# Mutating a nanobody against Cas2

The target was the CRISPR-associated endonuclease Cas2 from Betaproteobacteria.

Target sequence: MTTTRPRLTRWHIAYDIADPRRLRRVERALAAVGERVHNSLFVCELSAAELSALQTRLDERIDAGADVLRYTPLCRRDEARLRHLGRSASPDRADAWIV

Starting nanobody, numbered sequentially along the chain: QVQLVESGGGLVQAGGSLKVSCAASGRTSSIRNVAWFRQAPGKEREFVSGIFGRLMLVYADSVKGRFTISRDNTKNTVSLQMDSLKPEDTAVYYCAASENSDGIDLEPEWFDYWGQGTQVTVSS

Predicted structure:
Amino acid sequence: MTTTRPRLTRWHIAYDIADPRRLRRVERALAAVGERVHNSLFVCELSAAELSALQTRLDERIDAGADVLRYTPLCRRDEARLRHLGRSASPDRADAWIV
Amino acid sequence: QVQLVESGGGLVQAGGSLKVSCAASGRTSSIRNVAWFRQAPGKEREFVSGIFGRLMLVYADSVKGRFTISRDNTKNTVSLQMDSLKPEDTAVYYCAASENSDGIDLEPEWFDYWGQGTQVTVSS
């Protein structure tokens, strides 16, 4: 078990979901950990463990034969610095990435 | 136990296209993740693109929109279609694979198997 601060990476997560009901479920899951920035595109600040958990959650919500998820890592930041920015980039917000 | 062989590298002019492929053999049923890395002279190996699990397609920002990763399960291959190539894409491209499903990490240390690489050279 590590006691060091996990590194956070900014991810662009693009999706092409064929079914409207699955689309809403996917967007709801993404909204819990990030923000929509364009049609079918979210930005999320995640550690490796948080990304793995998100991938598992999204995998439960999509149809492997019809849907596509594309992930792009943009930058990496110390979790402590990102926590000060918060989910809305507010200063002094002290939390981990919590759903 | 798993062997990875890259093919398809070569010399191409800037703006051109090239497709590299990674063929897997051996005990491939244990492979969960396949990724492409590249290494230019004097630089560290860097992540390019990968397929994690069944559905997760990942692209480095520097190649997003230009490169497309795909899998052909009938041939046990993963391919990287590289369009709009630039001189800075010049590198040895390596295929890497991982059995690990505990997390998604893009660092080379997380990959268990490596190919020997294929040279891609983009001239101006």
């Amino acid at each position: 078990m590590t006691t060091t601060r996990p590194r956070l990476t900014r991810w662009h997560i693009a999706y092409d979901i064929a079914d409207p009901r699955r689309l809403r479920r996917v967007e709801r899951a993404l909204a819990a950990v990030g923000e929509r920035v364009h049609n079918s595109l979210f930005v999320c600040e995640l550690s490796a463990a948080e990304l793995s958990a998100l991938q598992t959650r999204l995998d439960e919500r999509i149809d492997a034969g019809a849907d596509v998820l594309r992930y792009t890592p943009l930058c990496r930041r110390d979790e402590a610095r990102l926590r000060h920015l918060g989910r809305s980039a507010s200063p002094d917000r002290a939390d981990a990435w919590i759903v | 136990q798993v062997q990875l062989v890259e093919s398809g590298g070569g010399l191409v002019q800037a703006g051109g296209s090239l497709k590299v492929s990674c063929a897997a053999s051996g005990r491939t049923s244990s492979i969960r993740n396949v990724a492409w890395f590249r290494q230019a002279p004097g630089k560290e190996r860097e992540f390019v693109s990968g397929i994690f699990g069944r559905l997760m397609l990942v692209y480095a920002d520097s190649v997003k929109g230009r490169f497309t990763i795909s899998r052909d399960n009938t041939k046990n291959t993963v391919s990287l279609q590289m369009d709009s190539l630039k001189p800075e894409d010049t590198a040895v491209y390596y295929c890497a694979a991982s059995e690990n499903s505990d997390g998604i990490d893009l660092e080379p240390e997380w990959f268990d198997y490596w190919g020997q690489g294929t040279q891609v050279t983009v001239s101006s």

All structures and binding effects described here were computational predictions, not experimental measurements.

## L57I

L57I, in the nanobody's CDR2 loop, scored below the starting sequence, which served as the first working design. Isoleucine is about as hydrophobic as leucine but branches closer to the backbone. Neither sequence could be placed reliably on Cas2, so there were no contacts to explain the difference, and L57 stayed.

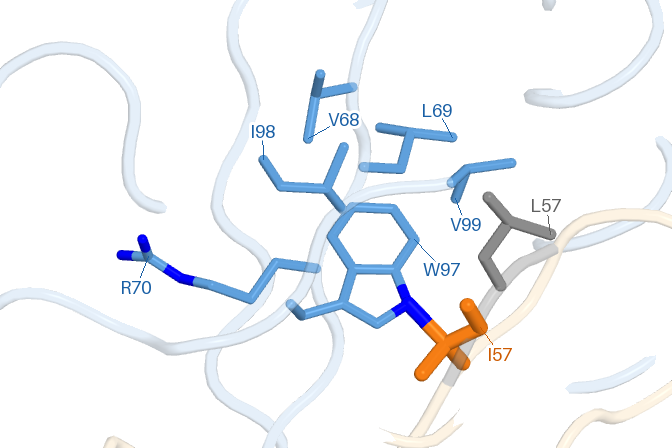
L57I near Cas2 V68, L69 and R70, with the old side chain in gray, the new one in orange and target residues in blue. Each close-up shows one of several predicted models, with close polar atoms joined by dashes; the discussion ignores those that don't recur across predictions.

## L57N

At the same position, L57N was predicted to be deleterious. Asparagine replaced a hydrocarbon side chain with a polar amide able to donate and accept hydrogen bonds. The binding mode remained uncertain, leaving the cause of the decline unknown, and the mutation was dropped.

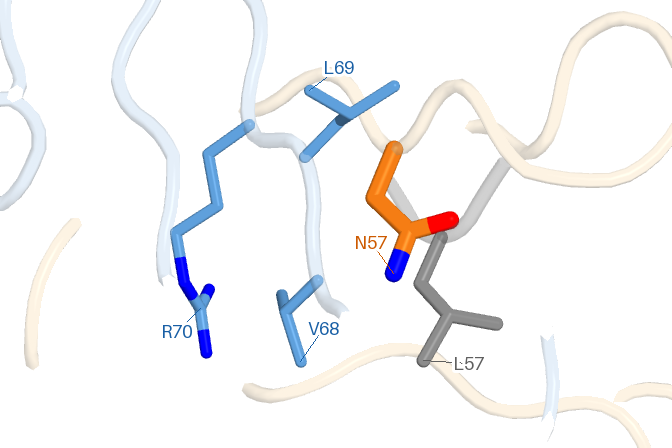
L57N beside Cas2 V68, L69 and R70.

## L106D

The CDR3 mutation L106D also scored below the working design. It exchanged a hydrophobic group for a short, negatively charged one, which is costly to bury without a partner. With no dependable model of either complex, it was unclear whether that cost applied here. Leucine was retained.

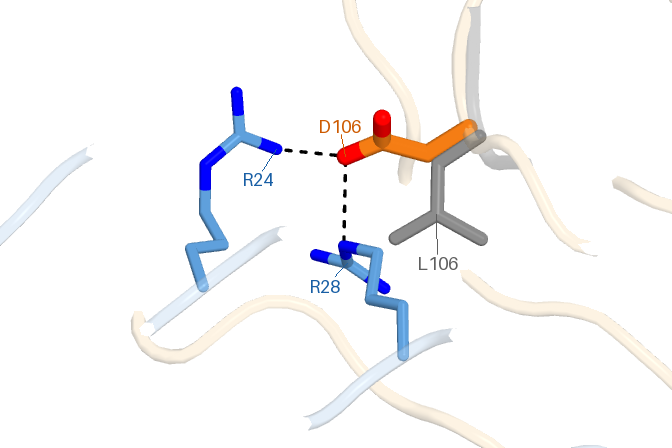
L106D with Cas2 R24 and R28, the earlier binder superposed on the variant's pose.

## R54A

R54A, in CDR2, was predicted to be neutral. The arginine had no established contacts, since the working design's placement was uncertain, and the alanine made no consistent contact with Cas2. The long, positive side chain therefore seemed dispensable in this background, but removing it brought no gain and the working design was unchanged.

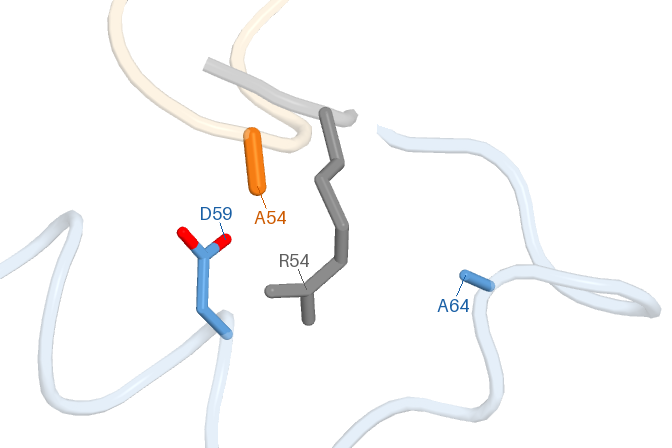
R54A alongside Cas2 D59 and A64.

## E107K

Reversing a CDR3 charge with E107K was predicted to be damaging. Neither the glutamate nor the lysine version settled into a credible complex, so the loss could not be traced to a broken salt bridge or a particular repulsion. E107 was kept.

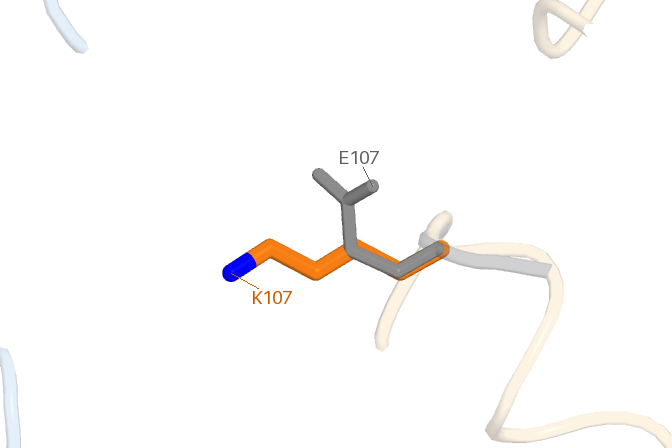
E107K, with the earlier binder overlaid on the variant's pose and no Cas2 residue near enough to draw.

## S101K

S101K, also in CDR3, was predicted to be tolerated, scoring about level with the working design. No contacts could be assigned to the serine, and the longer, positively charged lysine found no lasting partner on Cas2. A side chain left in solvent can often change with little effect, which may have been the case here. The mutation was not carried forward.

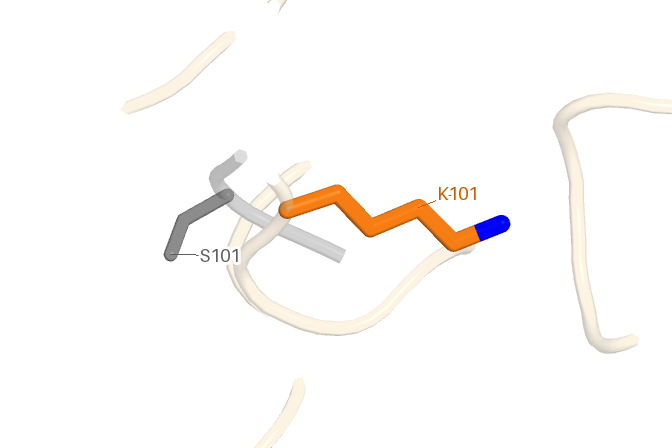
S101K, with no target residue within drawing range.

## L57R

Back in CDR2, L57R scored below the working design. Arginine brought length and a positive charge, but the complex was still too uncertain to reveal why this hurt. Leucine had now outscored hydrophobic, polar and basic replacements, and it remained in place.

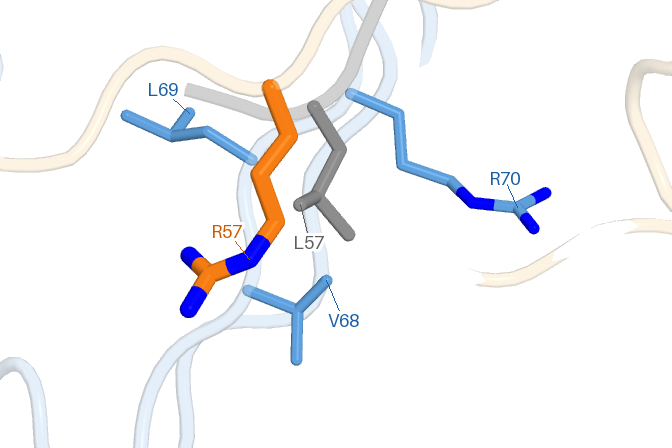
L57R next to Cas2 V68, L69 and R70.

## L106F

L106F was predicted to be deleterious. Phenylalanine preserved the hydrophobic character of this CDR3 position while adding a rigid ring, and no trustworthy pose emerged. Since aspartate had also scored lower, neither charge nor extra bulk looked useful here, although no contacts showed why. L106 stayed.

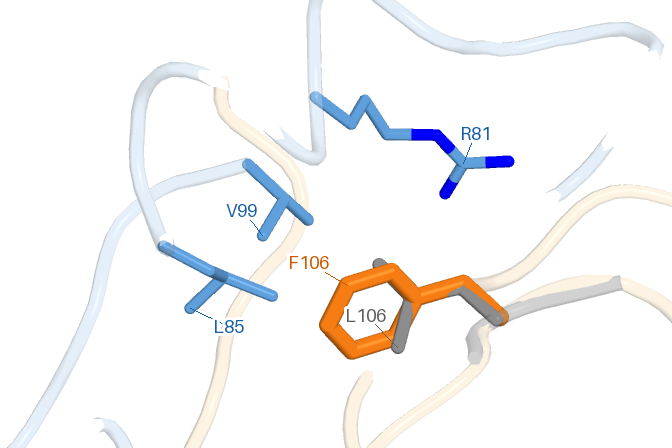
L106F with Cas2 R81, L85 and V99, the earlier binder superposed on the variant's pose.

## L55A

Shortening a CDR2 side chain with L55A was predicted to be beneficial. Whereas the leucine version had no well-defined placement, this variant did, with the alanine lightly brushing Cas2 D59, I62, A64 and L69. Those residues lie where a target helix, loop and strand come together.

Such faint contacts were unlikely to supply much binding energy themselves. More plausibly, leucine had been too large for the spot, and a methyl group let CDR2 approach the target. L55A became the working design.

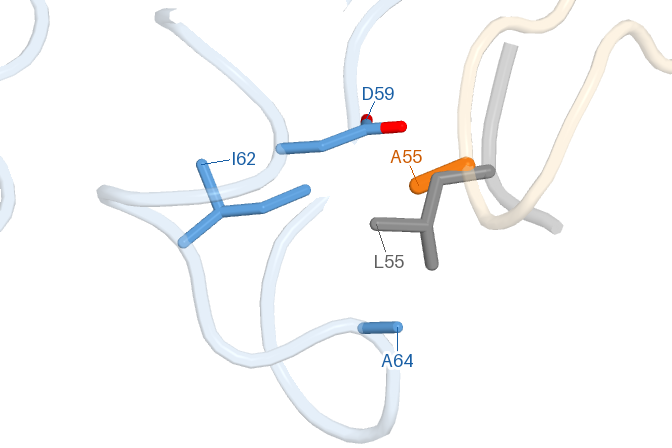
L55A among Cas2 D59, I62 and A64.

## L57E

L57E scored far below the new working design. Binder L57 had formed backbone-to-backbone hydrogen bonds with Cas2 L69 and Y71, pairing with a target strand as in a β-sheet. With glutamate, the complex was no longer predicted with confidence.

Glutamate has the same backbone groups, so those bonds alone did not explain the result. Together with the earlier substitutions, it suggested that leucine's particular shape and hydrophobicity helped support this segment. The mutation was discarded.

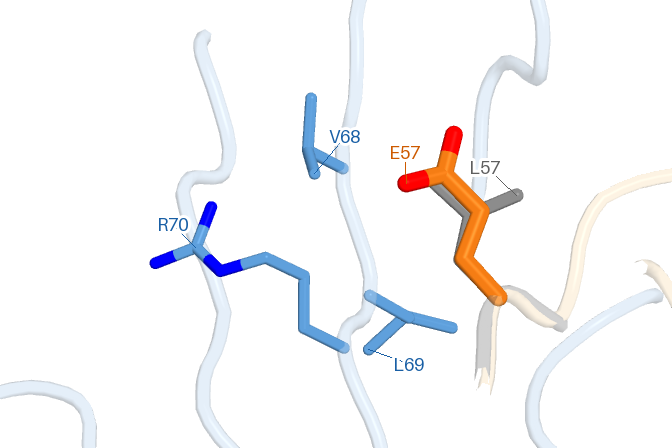
L57E near Cas2 V68, L69 and R70, with the variant overlaid on the earlier design's pose.

## A55E

A55E was predicted to be severely damaging. The alanine's light contacts with Cas2 D59, I62, A64 and L69 gave way to an unresolved binding mode. Glutamate restored bulk where leucine had already fared worse than alanine, and it would have brought a negative charge close to target D59. Crowding and repulsion could both have contributed, and A55 was retained.

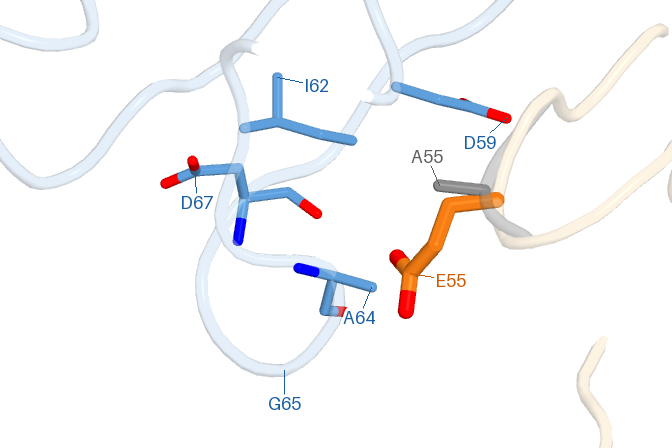
A55E near Cas2 D59, I62, A64 and D67, with the variant placed on the earlier design's pose.

## Y59D

Y59D, in CDR2, was predicted to be neutral. The binder's tyrosine had rested against Cas2 R70, and the aspartate formed a salt bridge with that arginine instead. The backbone hydrogen bonding to target Y71 survived, and a further salt bridge appeared between binder R54 and target D59.

The new charge pairs may simply have offset the lost aromatic packing, since exposed salt bridges compete with water and often yield little net benefit. The working design kept Y59.

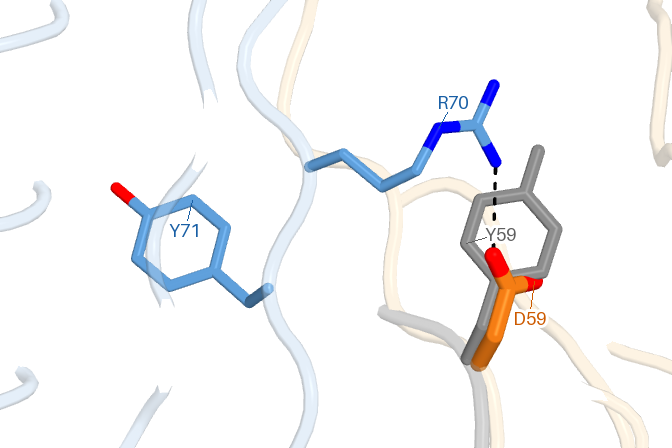
Y59D beside Cas2 R70 and Y71.

## I104L

The CDR3 mutation I104L scored below the working design. Both isoleucine and leucine lay against L51, S52 and Q55 on a Cas2 helix, so the contact partners did not account for the decline. The two side chains are the same size, but leucine branches farther from the backbone, which may have fitted this surface less well. It was not adopted.

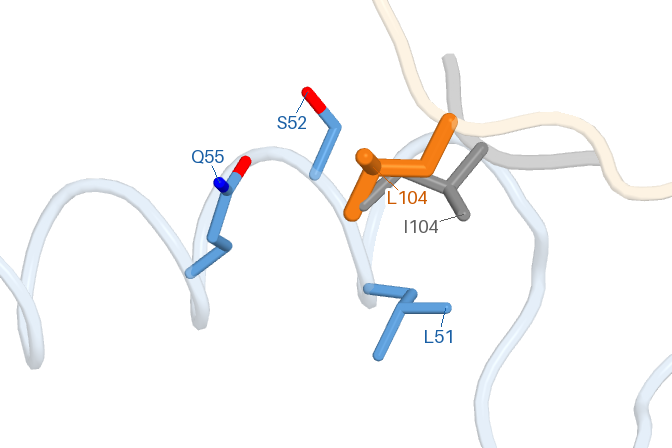
I104L against Cas2 L51, S52 and Q55.

## I104V

At the same site, I104V was predicted to be advantageous. Valine kept the hydrophobic contact with Cas2 L51 and gave up those with the polar S52 and Q55. Elsewhere, binder R54 gained packing against target A64, and framework residue D61 came to rest on target L74.

Valine branches like isoleucine but is one carbon smaller. A compact side chain may have let the whole nanobody sit more closely, which would also fit leucine's poorer result. I104V joined L55A in the working design.

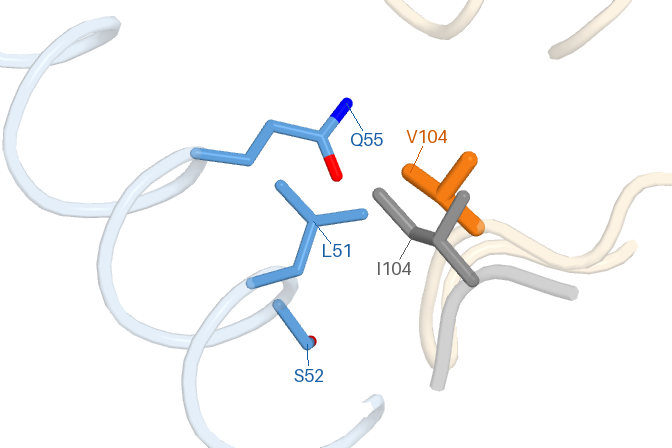
I104V facing Cas2 L51, S52 and Q55.

## R54P

R54P scored far above the working design. The CDR2 arginine had leaned on A64 in a Cas2 loop, whereas proline packed against D59 in the target helix.

Proline's ring restricts the backbone and may have held CDR2 in a shape suited to the site. Losing arginine was probably not the whole explanation, because R54A had been neutral, although in the starting background. The working design now carried R54P+L55A+I104V.

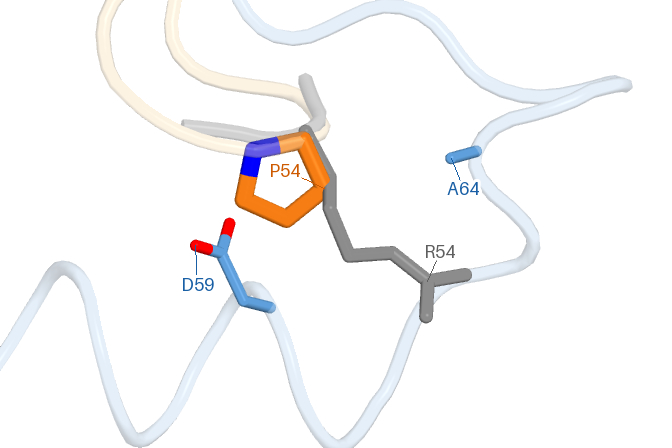
R54P near Cas2 D59 and A64.

## A55P

One residue along, A55P was predicted to be strongly deleterious. In the working design, A55 now nestled against Cas2 I62, but the proline variant had no reliable placement. Proline adds a ring and removes the backbone NH, and a second one in succession may have forced an unsuitable turn. As with leucine and glutamate, it may also have needed more room than was available. Alanine stayed.

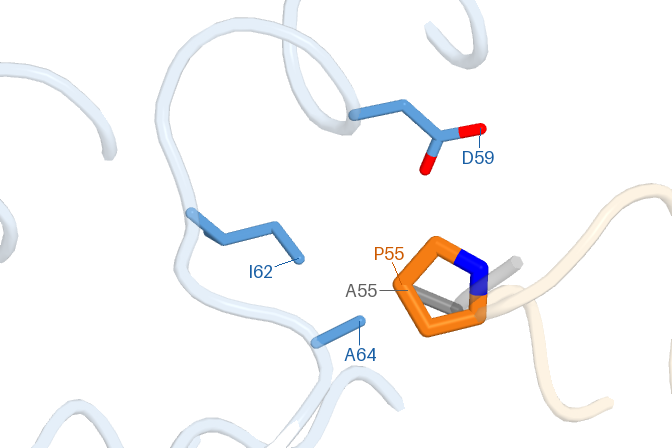
A55P with Cas2 D59, I62 and A64, the variant overlaid on the earlier design's pose.

## V58W

V58W, in CDR2, scored far below the working design. The valine had packed against the aromatic Cas2 strand residues W11 and Y71, and with tryptophan the binding mode became uncertain. An aromatic ring might seem a natural partner for them, but the much larger indole probably did not fit beside the paired backbones. V58 was kept.

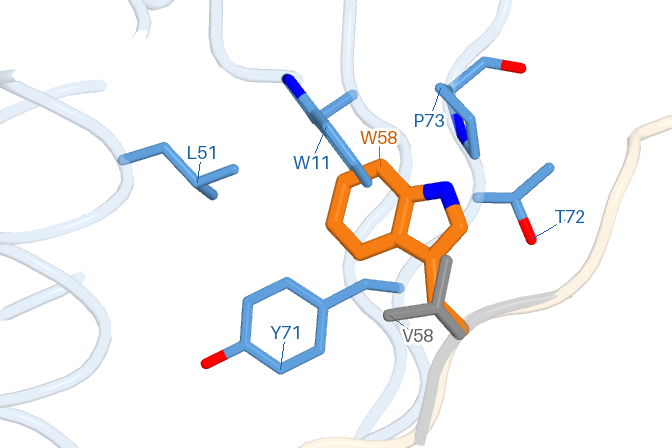
V58W near Cas2 W11, L51 and Y71, with the variant superposed on the earlier design's pose.

## L57P

L57P was predicted to be highly damaging, and the well-defined complex was lost. Leucine's backbone had been hydrogen-bonded to Cas2 L69 and Y71. Proline has no amide hydrogen to donate and tends to kink a strand, so it probably disrupted this pairing directly, in addition to removing a side chain that no other substitution had matched. L57 was retained.

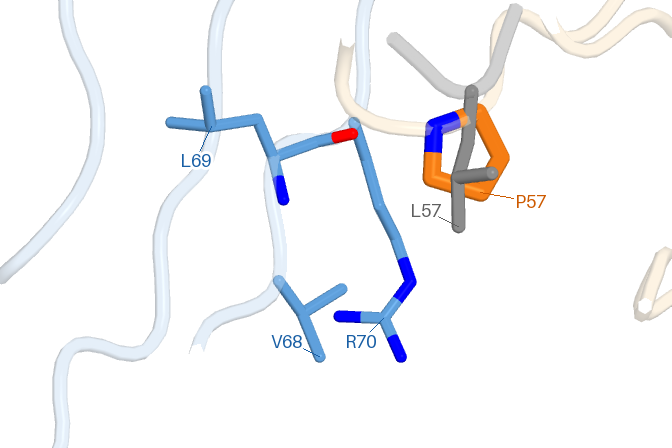
L57P beside Cas2 V68, L69 and R70, with the variant placed on the earlier design's pose.

## G53E

The CDR2 mutation G53E scored far below the working design. The glycine had only grazed Cas2 Q55, yet the glutamate variant could not be positioned reliably. Glycine leaves room for close approach and permits backbone angles that other residues resist. Glutamate may have removed either advantage, or been repelled by nearby target D59. It was not kept.

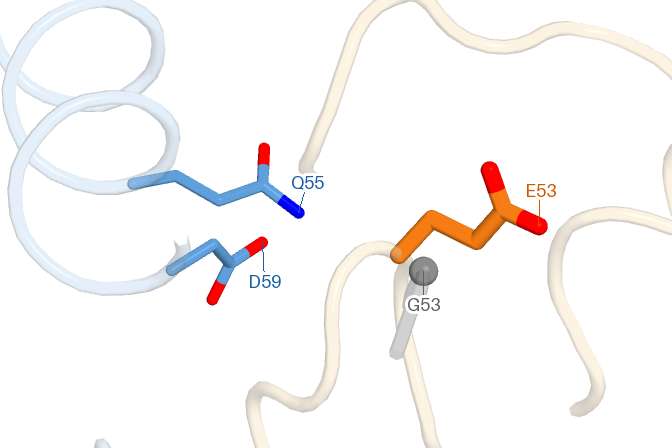
G53E near Cas2 Q55 and D59, with the variant overlaid on the earlier design's pose.

## The final design: R54P+L55A+I104V

The best design overall carried R54P+L55A+I104V. It scored far above the starting nanobody and, unlike it, had a confidently predicted interface.

Final sequence: QVQLVESGGGLVQAGGSLKVSCAASGRTSSIRNVAWFRQAPGKEREFVSGIFGPAMLVYADSVKGRFTISRDNTKNTVSLQMDSLKPEDTAVYYCAASENSDGVDLEPEWFDYWGQGTQVTVSS

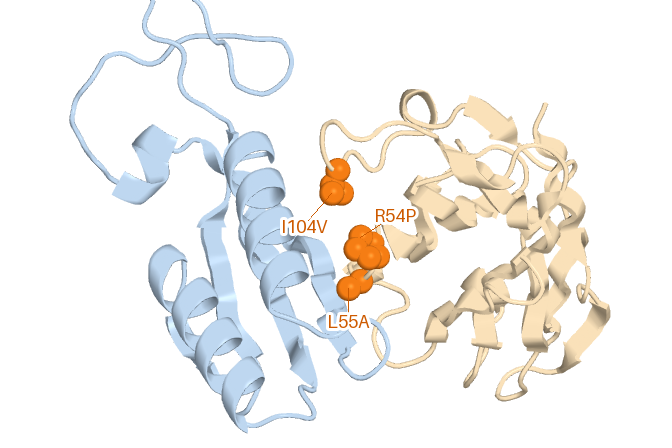
The whole final complex, with Cas2 in pale blue, the nanobody in pale orange and the side chains that differ from the start as orange spheres.

## What Cas2 wanted from a binder

The predictions favored an interface built on strand pairing by CDR2. The backbone of binder L57 bonded to target L69 and Y71, and that of binder Y59 to target Y71 and T72. Hydrophobic side chains flanked these bonds: binder M56 lay against target L51, Q55 and Y71, and binder V58 against target W11 and Y71. Leucine was preferred to every alternative tried at binder position 57. Position 59 accepted either an aromatic ring or an acid opposite target R70.

Just before that strand, the models favored a compact turn. It comprised binder G53, a rigid P54 against target D59 and a small A55 against target I62, with the backbone of binder F52 hydrogen-bonded to target Q55. In CDR3, position 104 did best with a short, branched hydrophobic side chain on target L51. The framework also took part, with D61 resting on target T72 and L74, and K64 touching target T72 and hydrogen-bonding to target H12. Binder F52, M56, D61 and K64 were never mutated, so their side-chain preferences remained untested.

The predictions argued against glutamate at binder positions 53, 55 and 57, proline at 55 and 57, leucine at 55 and 104, and tryptophan at 58. Changes at 106 and 107 also scored lower, though only in the starting background and without a structural explanation. Overall, the calculations favored small, closely fitting side chains around an intact strand pairing over added bulk or charge.